Fitting a minibinder to a greasy groove with charged edges

A helical surface that mixes leucines, isoleucines and phenylalanine with glutamine, serines and glutamates poses an awkward chemical problem: a binder must cover the hydrocarbon without stranding polar groups away from water. The target here is a DUF6673 domain-containing protein from Clostridium, and the binder is a 93-residue helical miniprotein.

Target sequence: MIINGVELKDLDILDLEVAEKYEKALKSVENISKKVQGMTIVESIKTQCNVIFKVFNDLFGEGTDKEVFGDKVNLMTCLKAFEELVSQVNTPNSEMKKMLDKYSSNRATRRSKK

Starting binder: GLKKIKDEFKDIKKEAKKNGITEEDRKELFDVFMELFEELMKLIEEAEKNGDGDDDDEFDESDVVSLLNDMFLFIIRFRRNLNKDELKKLQKD

Backbone model:
Amino acid sequence: MIINGVELKDLDILDLEVAEKYEKALKSVENISKKVQGMTIVESIKTQCNVIFKVFNDLFGEGTDKEVFGDKVNLMTCLKAFEELVSQVNTPNSEMKKMLDKYSSNRATRRSKK
Amino acid sequence: GLKKIKDEFKDIKKEAKKNGITEEDRKELFDVFMELFEELMKLIEEAEKNGDGDDDDEFDESDVVSLLNDMFLFIIRFRRNLNKDELKKLQKD
């Protein structure tokens, strides 16, 4: 997939481990509200960016935030990258349909080997 | 200003809670939200450029931080559950 102009591996959301990791990463973002109390605007922006950086690193591996964002801490870039990620993961899913079709059809792949 | 952004965000939240919104409606609502978020970021940039604007009480930093956090959490929660019915199907199978 392409995120902020950078090519990353595709996430197979039909894989249960990937789906659970994705949901866990998003759930961890919700705890940010406690951390921003008493912060300045700049500190809050940095904290929100860092939360998004962590999402990418948790899903794609350590160092992914550097590959996608470099050394820049820009909240609009981070939010657009997050939306690109979510949009590509949550697109109504022809792969999910293919998997359901394969499950309902006979999976015994009889190879012609003699 | 900030009050206009707060009022528009309130309307966006109301639209997001309506029954029967489609995936297409959610994408449109996200676009409207991002335009509003850009307006907030522009207000913050203008206040930082002038340096003196923050001291006139027209732009309360704690209100901005609170709104910024609420808008961030809203978008995270809003996009999280887009394929809920499809995921339920997989769990049954």

All structures and binding outcomes here are computed predictions, with nothing measured in the lab.

The binder engages through its second and third helices. Each step puts mutations into the template, the best binder so far, and compares the result with it.

1. Q: True or false: E38Q with L68F would outperform the template. A: False, predicted binding is far worse. In the template, binder Glu38 rests against target Met76, and the backbone of binder Leu68 hydrogen-bonds to target Gln48. The variant has no reliable pose. A ring at 68 may crowd the site, but the two mutations cannot be separated.

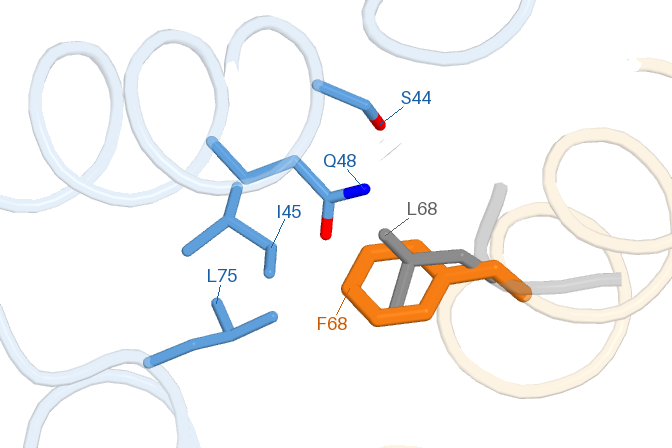
L68F beside target Ser44, Ile45, Gln48 and Leu75, with the old side chain gray, the new one orange and target residues blue. Only one of the repeated predictions is pictured each time, with dashes for its possible hydrogen bonds; a bond that most other predictions lack is treated as absent in the text.

2. Q: Would L73V be preferred over the template? A: Yes, it is predicted to bind better. Leu73 presses on target Glu30, Ile32 and Ser33, whereas valine only grazes Val29, Ile32 and Ser33. The shorter side chain may let the helices settle differently: binder Phe30 reaches target Leu79, and binder Met41 trades target Leu75 and Met76 for Ile45. L73V enters the template.

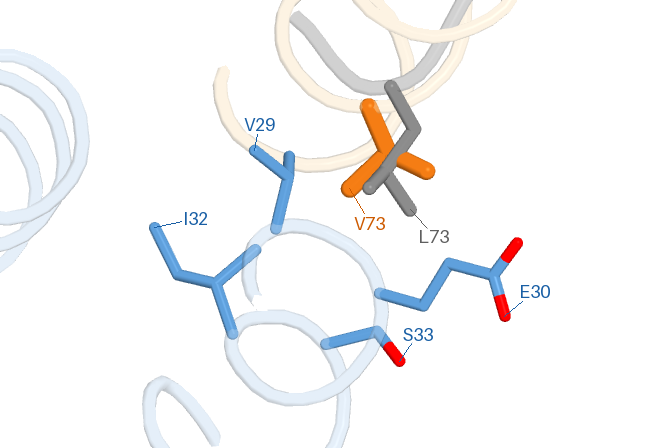
L73V near target Val29, Glu30, Ile32 and Ser33.

3. Q: Plainly, do V65I, F72V and R80Q help or harm? A: They harm predicted binding badly, leaving no trustworthy pose. Binder Phe72 fills a hydrophobic pocket that includes target Val29, Ile32, Ile52, Leu75 and Leu79, and valine probably leaves it underfilled. Arg80's salt bridges to target Glu23 and Glu30 also go, so the blame is uncertain.

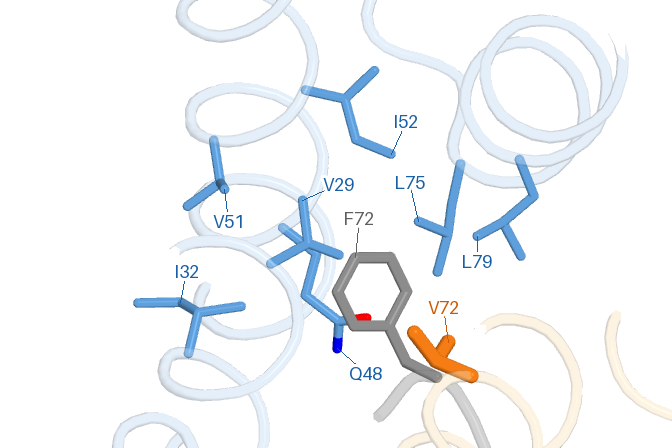
F72V among target Val29, Ile32, Gln48, Ile52, Leu75 and Leu79.

4. Q: Do E38D and L68H strengthen binding? A: No, modelled binding gets much weaker, with no convincing pose. Glu38 only brushes target Met76, while Leu68 sits against target Ile45 and Gln48. This second ring at 68 adds to the suspicion of crowding, although position 38 again changes alongside it.

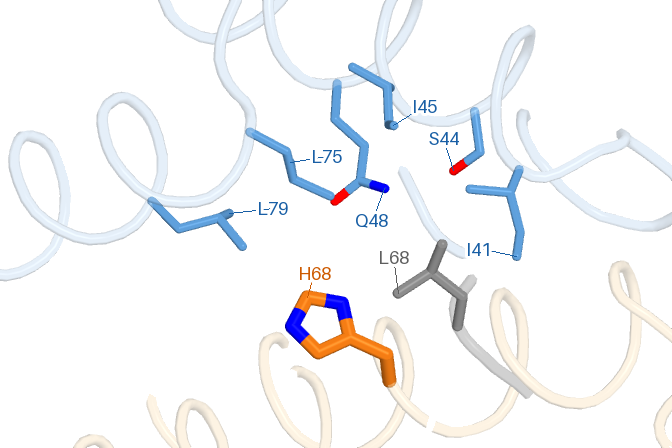
L68H near target Ile45, Gln48, Leu75 and Leu79.

5. Q: Do K27R, L68F and F72Y cost us anything? A: Yes, a great deal of predicted binding, and the pose becomes uncertain. Binder Lys27 hydrogen-bonds to target Ser87 in the template. The likelier trouble is deeper in, where the ring returns at 68 and tyrosine brings a hydroxyl to Phe72's greasy pocket.

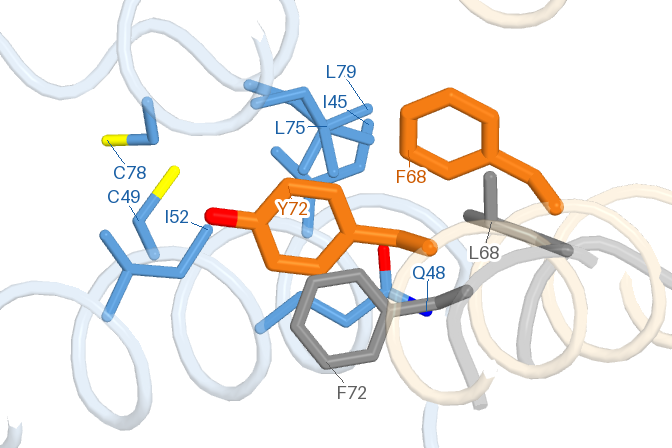
F72Y and L68F, laid onto the template's pose, near target Ile45, Gln48, Ile52, Leu75 and Leu79.

6. Q: True or false: E23L, S66Q, R80V and N83S together would beat the template. A: True, by prediction. Val80 gives up arginine's salt bridges and lies against target Leu26 and Phe82, a natural match for hydrocarbon. Ser83 newly meets target Asn90, while binder Leu23 and Gln66 make no lasting contact. The pose shifts, and no single mutation can take the credit. All four are carried forward.

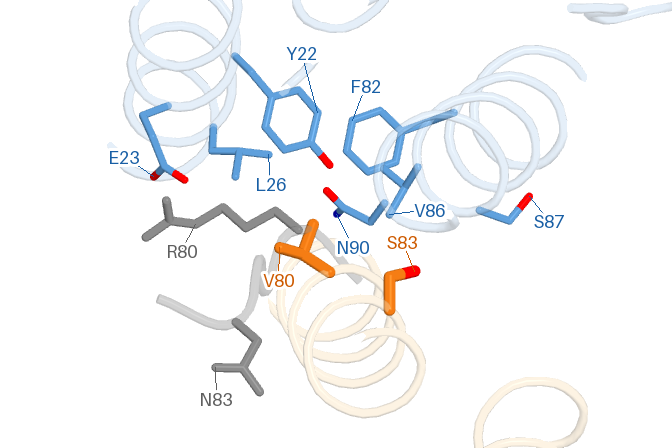
R80V and N83S near target Glu23, Leu26, Phe82 and Asn90.

7. Q: Would I44S, V65L and R77Q be preferred? A: No, the template is predicted to bind better. Binder Ser44 loses isoleucine's hold on target Ile41, and Leu65 keeps Ile41 but leaves Met39 and Thr40. Gln77 touches target Glu30 without a salt bridge. New hydrogen bonds from binder Asn69 in the shifted pose apparently cannot compensate.

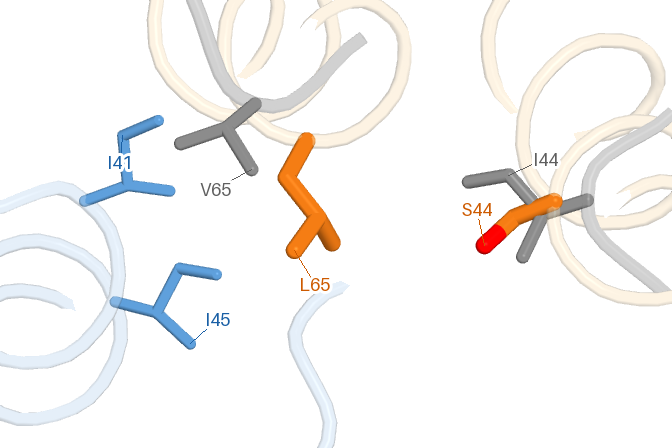
V65L and I44S near target Ile41 and Ile45, with the old binder laid onto the new pose.

8. Q: Do R77A, R79D and S83Y help or harm? A: They harm modelled binding. The salt bridges to target Glu30 and Glu83 both vanish, and Asp79 sets a negative charge beside the latter. Binder Tyr83 hydrogen-bonds to target Glu83 and covers Val86, Ser87 and Asn90, but the charge changes plausibly outweigh that.

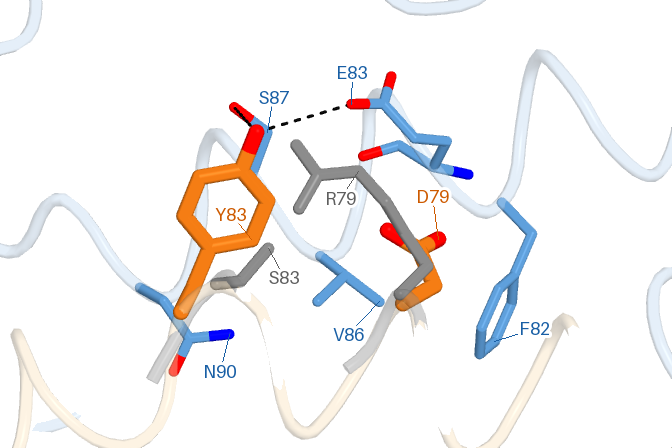
S83Y and R79D near target Glu83, Val86, Ser87 and Asn90.

9. Q: Do V65A, R77K and L90Q strengthen binding? A: No, predicted binding stays about the same. Ala65 retains only target Ile41, Lys77 touches target Glu30 without bridging, and Gln90 skims target Asn90. Fresh packing by binder Leu68 and Ile75 may offset the losses. The template stands.

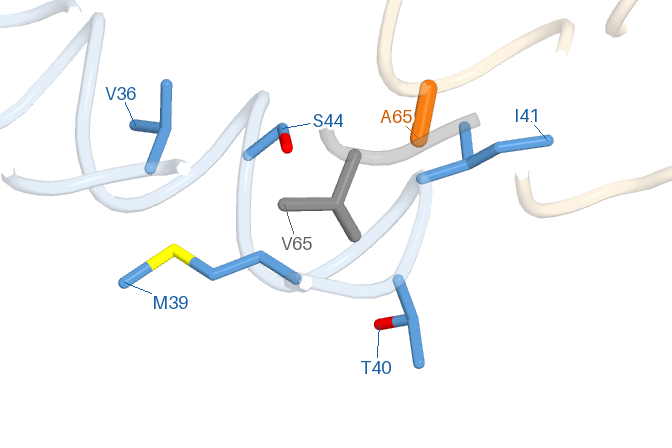
V65A near target Val36, Met39, Thr40 and Ile41.

10. Q: Do K27Q and K84Q cost us anything? A: No, computed binding holds level, so the template stays. Position 27 has no stable partner either way, and position 84 swaps a glancing touch on target Glu23 for one on Asn90. Both lysines look peripheral.

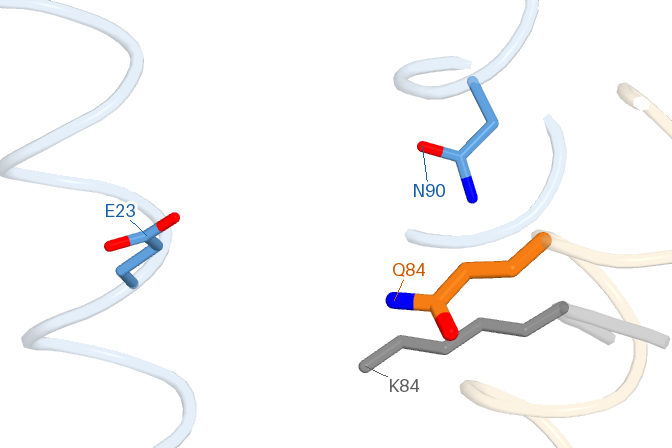
K84Q near target Glu23 and Asn90.

11. Q: True or false: R79Y, L87M and L90I would outperform the template. A: False, they are expected to underperform. Met87 reaches target Ile13, Tyr22 and Glu23, and Ile90 finds Leu14. But Tyr79 cannot form a salt bridge with target Glu83, and binder Met41 leaves target Leu75 and Met76. Gains at the edge seem not to repay those losses.

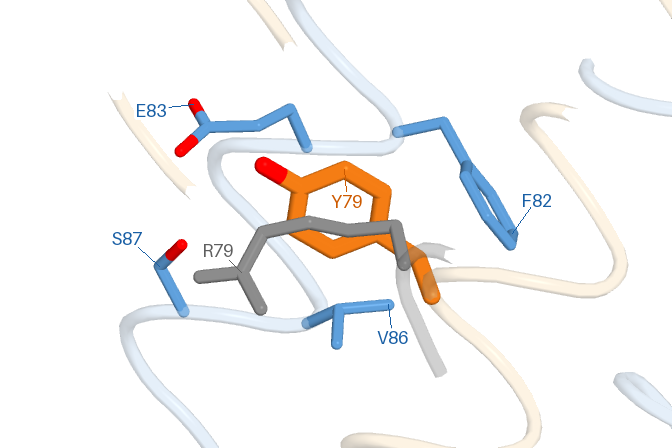
R79Y near target Phe82, Glu83, Val86 and Ser87.

12. Q: Would L68N, N69A and L87A be preferred? A: Yes, predicted binding improves. Leu68 bonds to target Gln48 through its backbone, whereas Asn68 offers a compact amide and hydrogen-bonds to that glutamine. Ala69 keeps target Val36 and releases Ser33, which gains hydrogen bonds from binder Gln66 and Asp70. Ala87 settles on target Asn90. Smaller side chains may allow a better polar fit, and all three join the template.

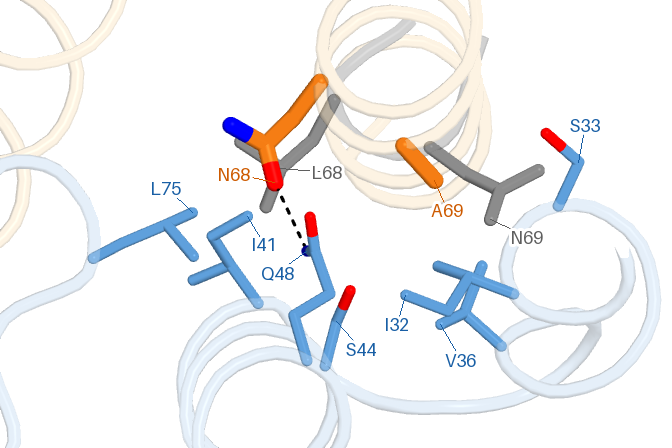
N69A and L68N near target Ser33, Val36, Ser44 and Gln48.

13. Q: Do K49A and R79K help or harm? A: Neither, really, in the prediction. Position 49 stays clear of the target. Lys79 preserves the salt bridge to target Glu83 and hydrogen-bonds to Ser87, while binder Ser83 loses its own hydrogen bonds. Lysine looks a fair substitute, but the template is unchanged.

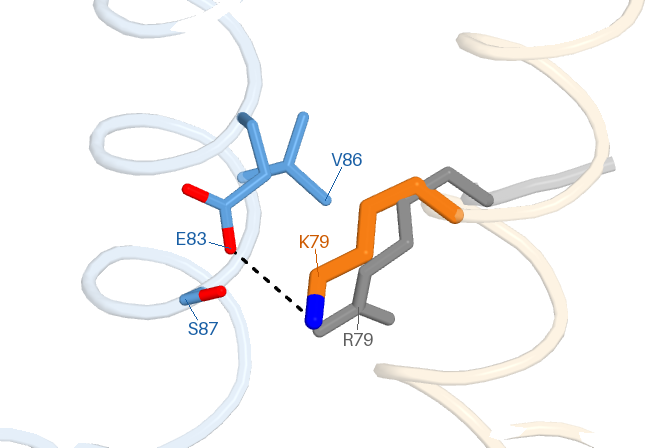
R79K near target Glu83, Val86 and Ser87.

14. Q: Do D63E, R77K, R79K and K84Q strengthen binding? A: No, modelled binding is about equal, and none is kept. Positions 63 and 84 have little or no contact. Lys79 again pairs with target Glu83, and Lys77 again meets target Glu30 without a salt bridge, suggesting that this bridge is dispensable.

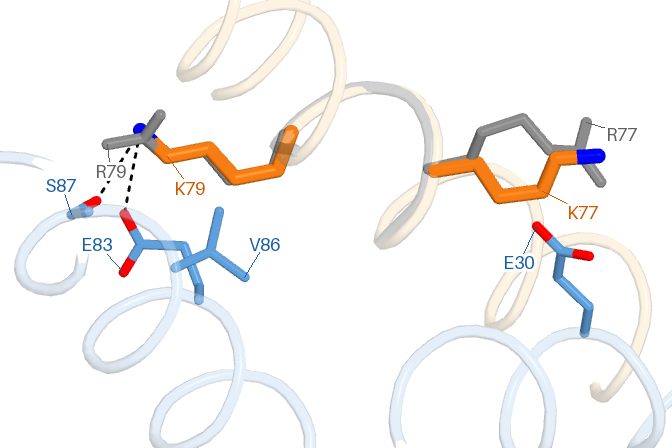
R79K and R77K near target Glu30, Glu83 and Ser87.

15. Q: Do M41V, E48I and R77K cost us anything? A: No, predicted binding holds without improving, so the template stays. Val41 keeps target Met76 but falls short of Ile45 and Leu75. Ile48 lays hydrocarbon on target Ile41 and Val42, perhaps balancing that loss. Lys77 behaves as before.

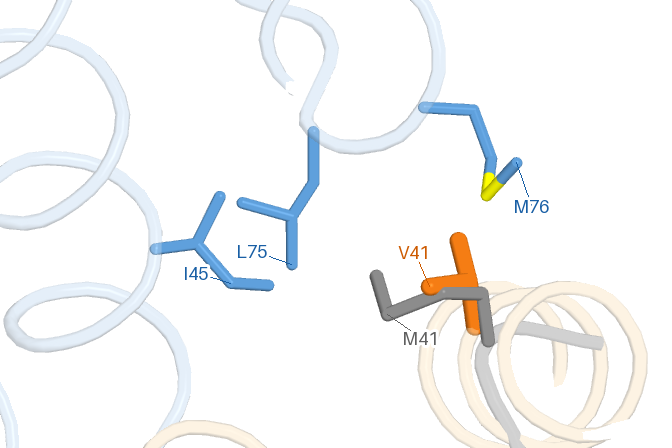
M41V near target Ile45, Leu75 and Met76.

16. Q: True or false: M34F with N68S would beat the template. A: False, predicted binding is weaker. Phe34 extends methionine's contact with target Leu79 to Met76 and Lys80. Ser68, however, hardly reaches target Gln48, and the hydrogen bond disappears. Serine may be too short, or the new ring may disturb nearby packing.

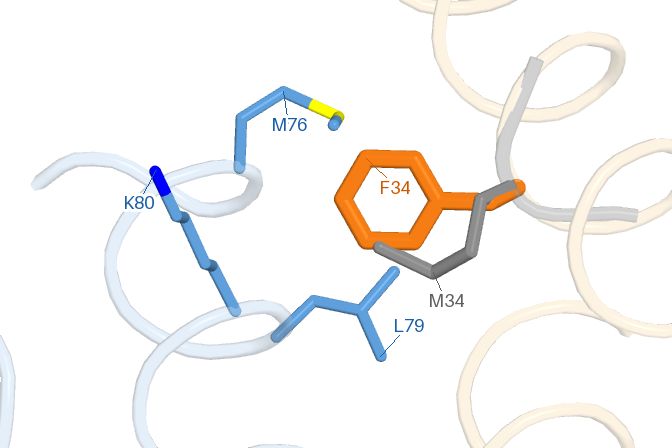
M34F near target Met76, Leu79 and Lys80.

17. Q: Would F30H with R79K be preferred? A: Yes, it is predicted to bind better. Phe30 merely leans on target Glu83, while histidine keeps a ring there and hydrogen-bonds to the carboxylate. Lys79 touches Glu83, now without a salt bridge, and bonds to target Ser87. Earlier R79K variants tie, which points toward histidine, though it is never tested alone. Both are carried forward.

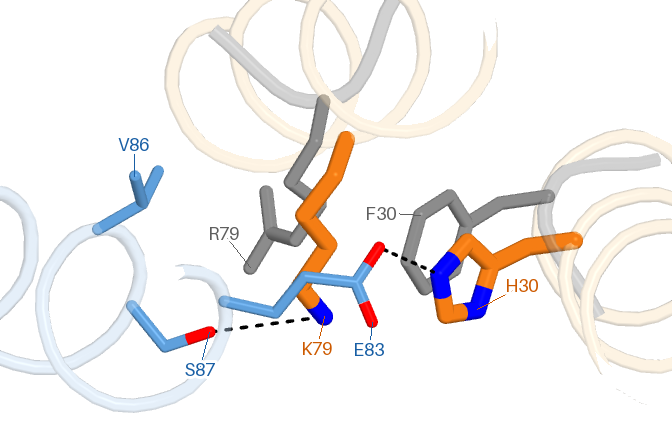
R79K and F30H near target Glu83, Val86 and Ser87.

18. Q: Does V65Y help or harm? A: It harms predicted binding severely. Val65 nestles among target Val36, Ile41 and Ser44, and tyrosine keeps only Ile41. Binder Glu61 and Gln66 also lose their hydrogen bonds to the target backbone, suggesting that the ring pries the surfaces apart.

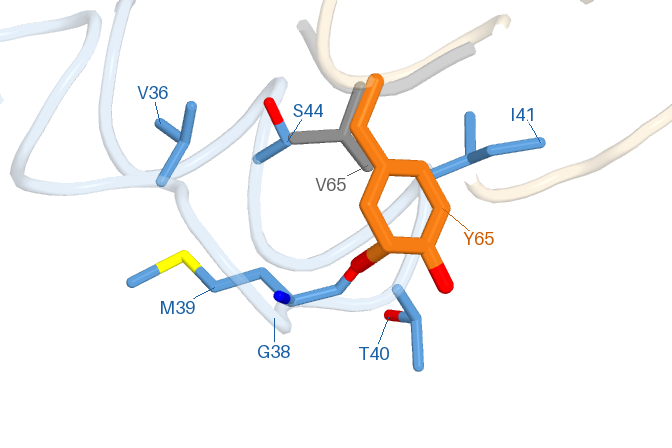
V65Y near target Val36, Thr40, Ile41 and Ser44.

19. Q: Do F72Q and K79V strengthen binding? A: No, computed binding gets far weaker. Gln72 abandons target Ile32, Ile52, Leu75 and Leu79 and touches only Gln48. Val79 contacts target Glu83 and Val86 but loses the bond to Ser87. Emptying the hydrophobic pocket is probably the larger penalty.

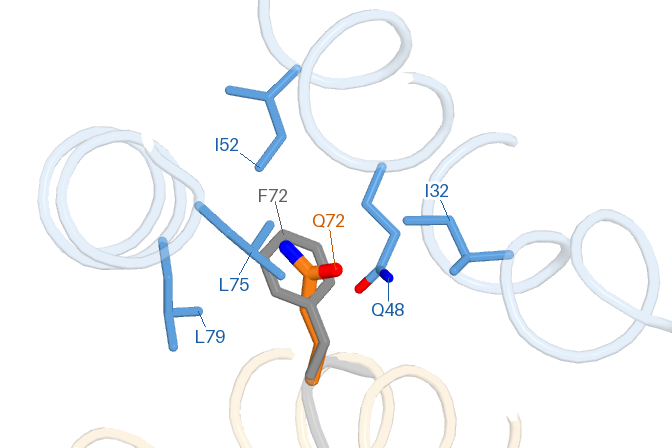
F72Q near target Ile32, Gln48, Ile52, Leu75 and Leu79, with the old binder laid onto the new pose.

The best design comes from step 17 and is predicted to bind far better than the start, with a confidently modelled interface. It carries E23L, F30H, S66Q, L68N, N69A, L73V, R79K, R80V, N83S and L87A.

Final binder: GLKKIKDEFKDIKKEAKKNGITLEDRKELHDVFMELFEELMKLIEEAEKNGDGDDDDEFDESDVVQLNADMFVFIIRFKVNLSKDEAKKLQKD

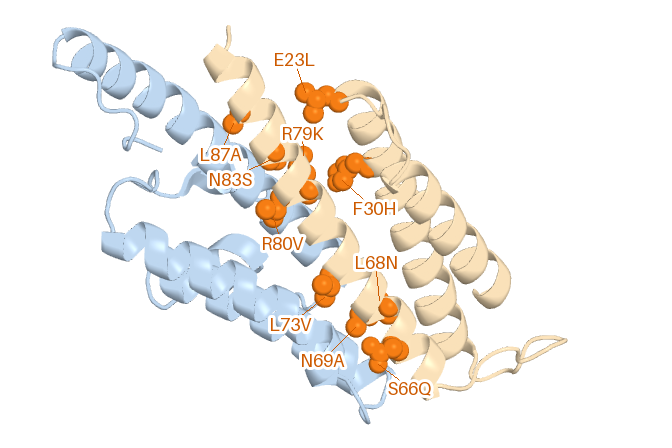
The final complex, with the target pale blue, the binder pale orange and side chains that differ from the start as orange spheres.

What does this target want? The predictions favor a hydrophobic center, with binder Phe72 in the pocket of target Ile32, Ile52, Leu75 and Leu79, flanked by binder Phe37, Met41 and Ile76. Around it they favor compact side chains at binder positions 65, 69, 73 and 80. Polar target groups suit matched partners: Asn68 for target Gln48, Gln66 and Asp70 for target Ser33, His30 and a basic residue at 79 for target Glu83, and arginine or lysine at 77 beside target Glu30.

The predictions argue against replacing Phe72, putting rings at 68, enlarging Val65, or removing the positive charge at 77 or 79. Of these warnings, only tyrosine at 65 is tested in isolation, and the rest are inferred from combined mutations.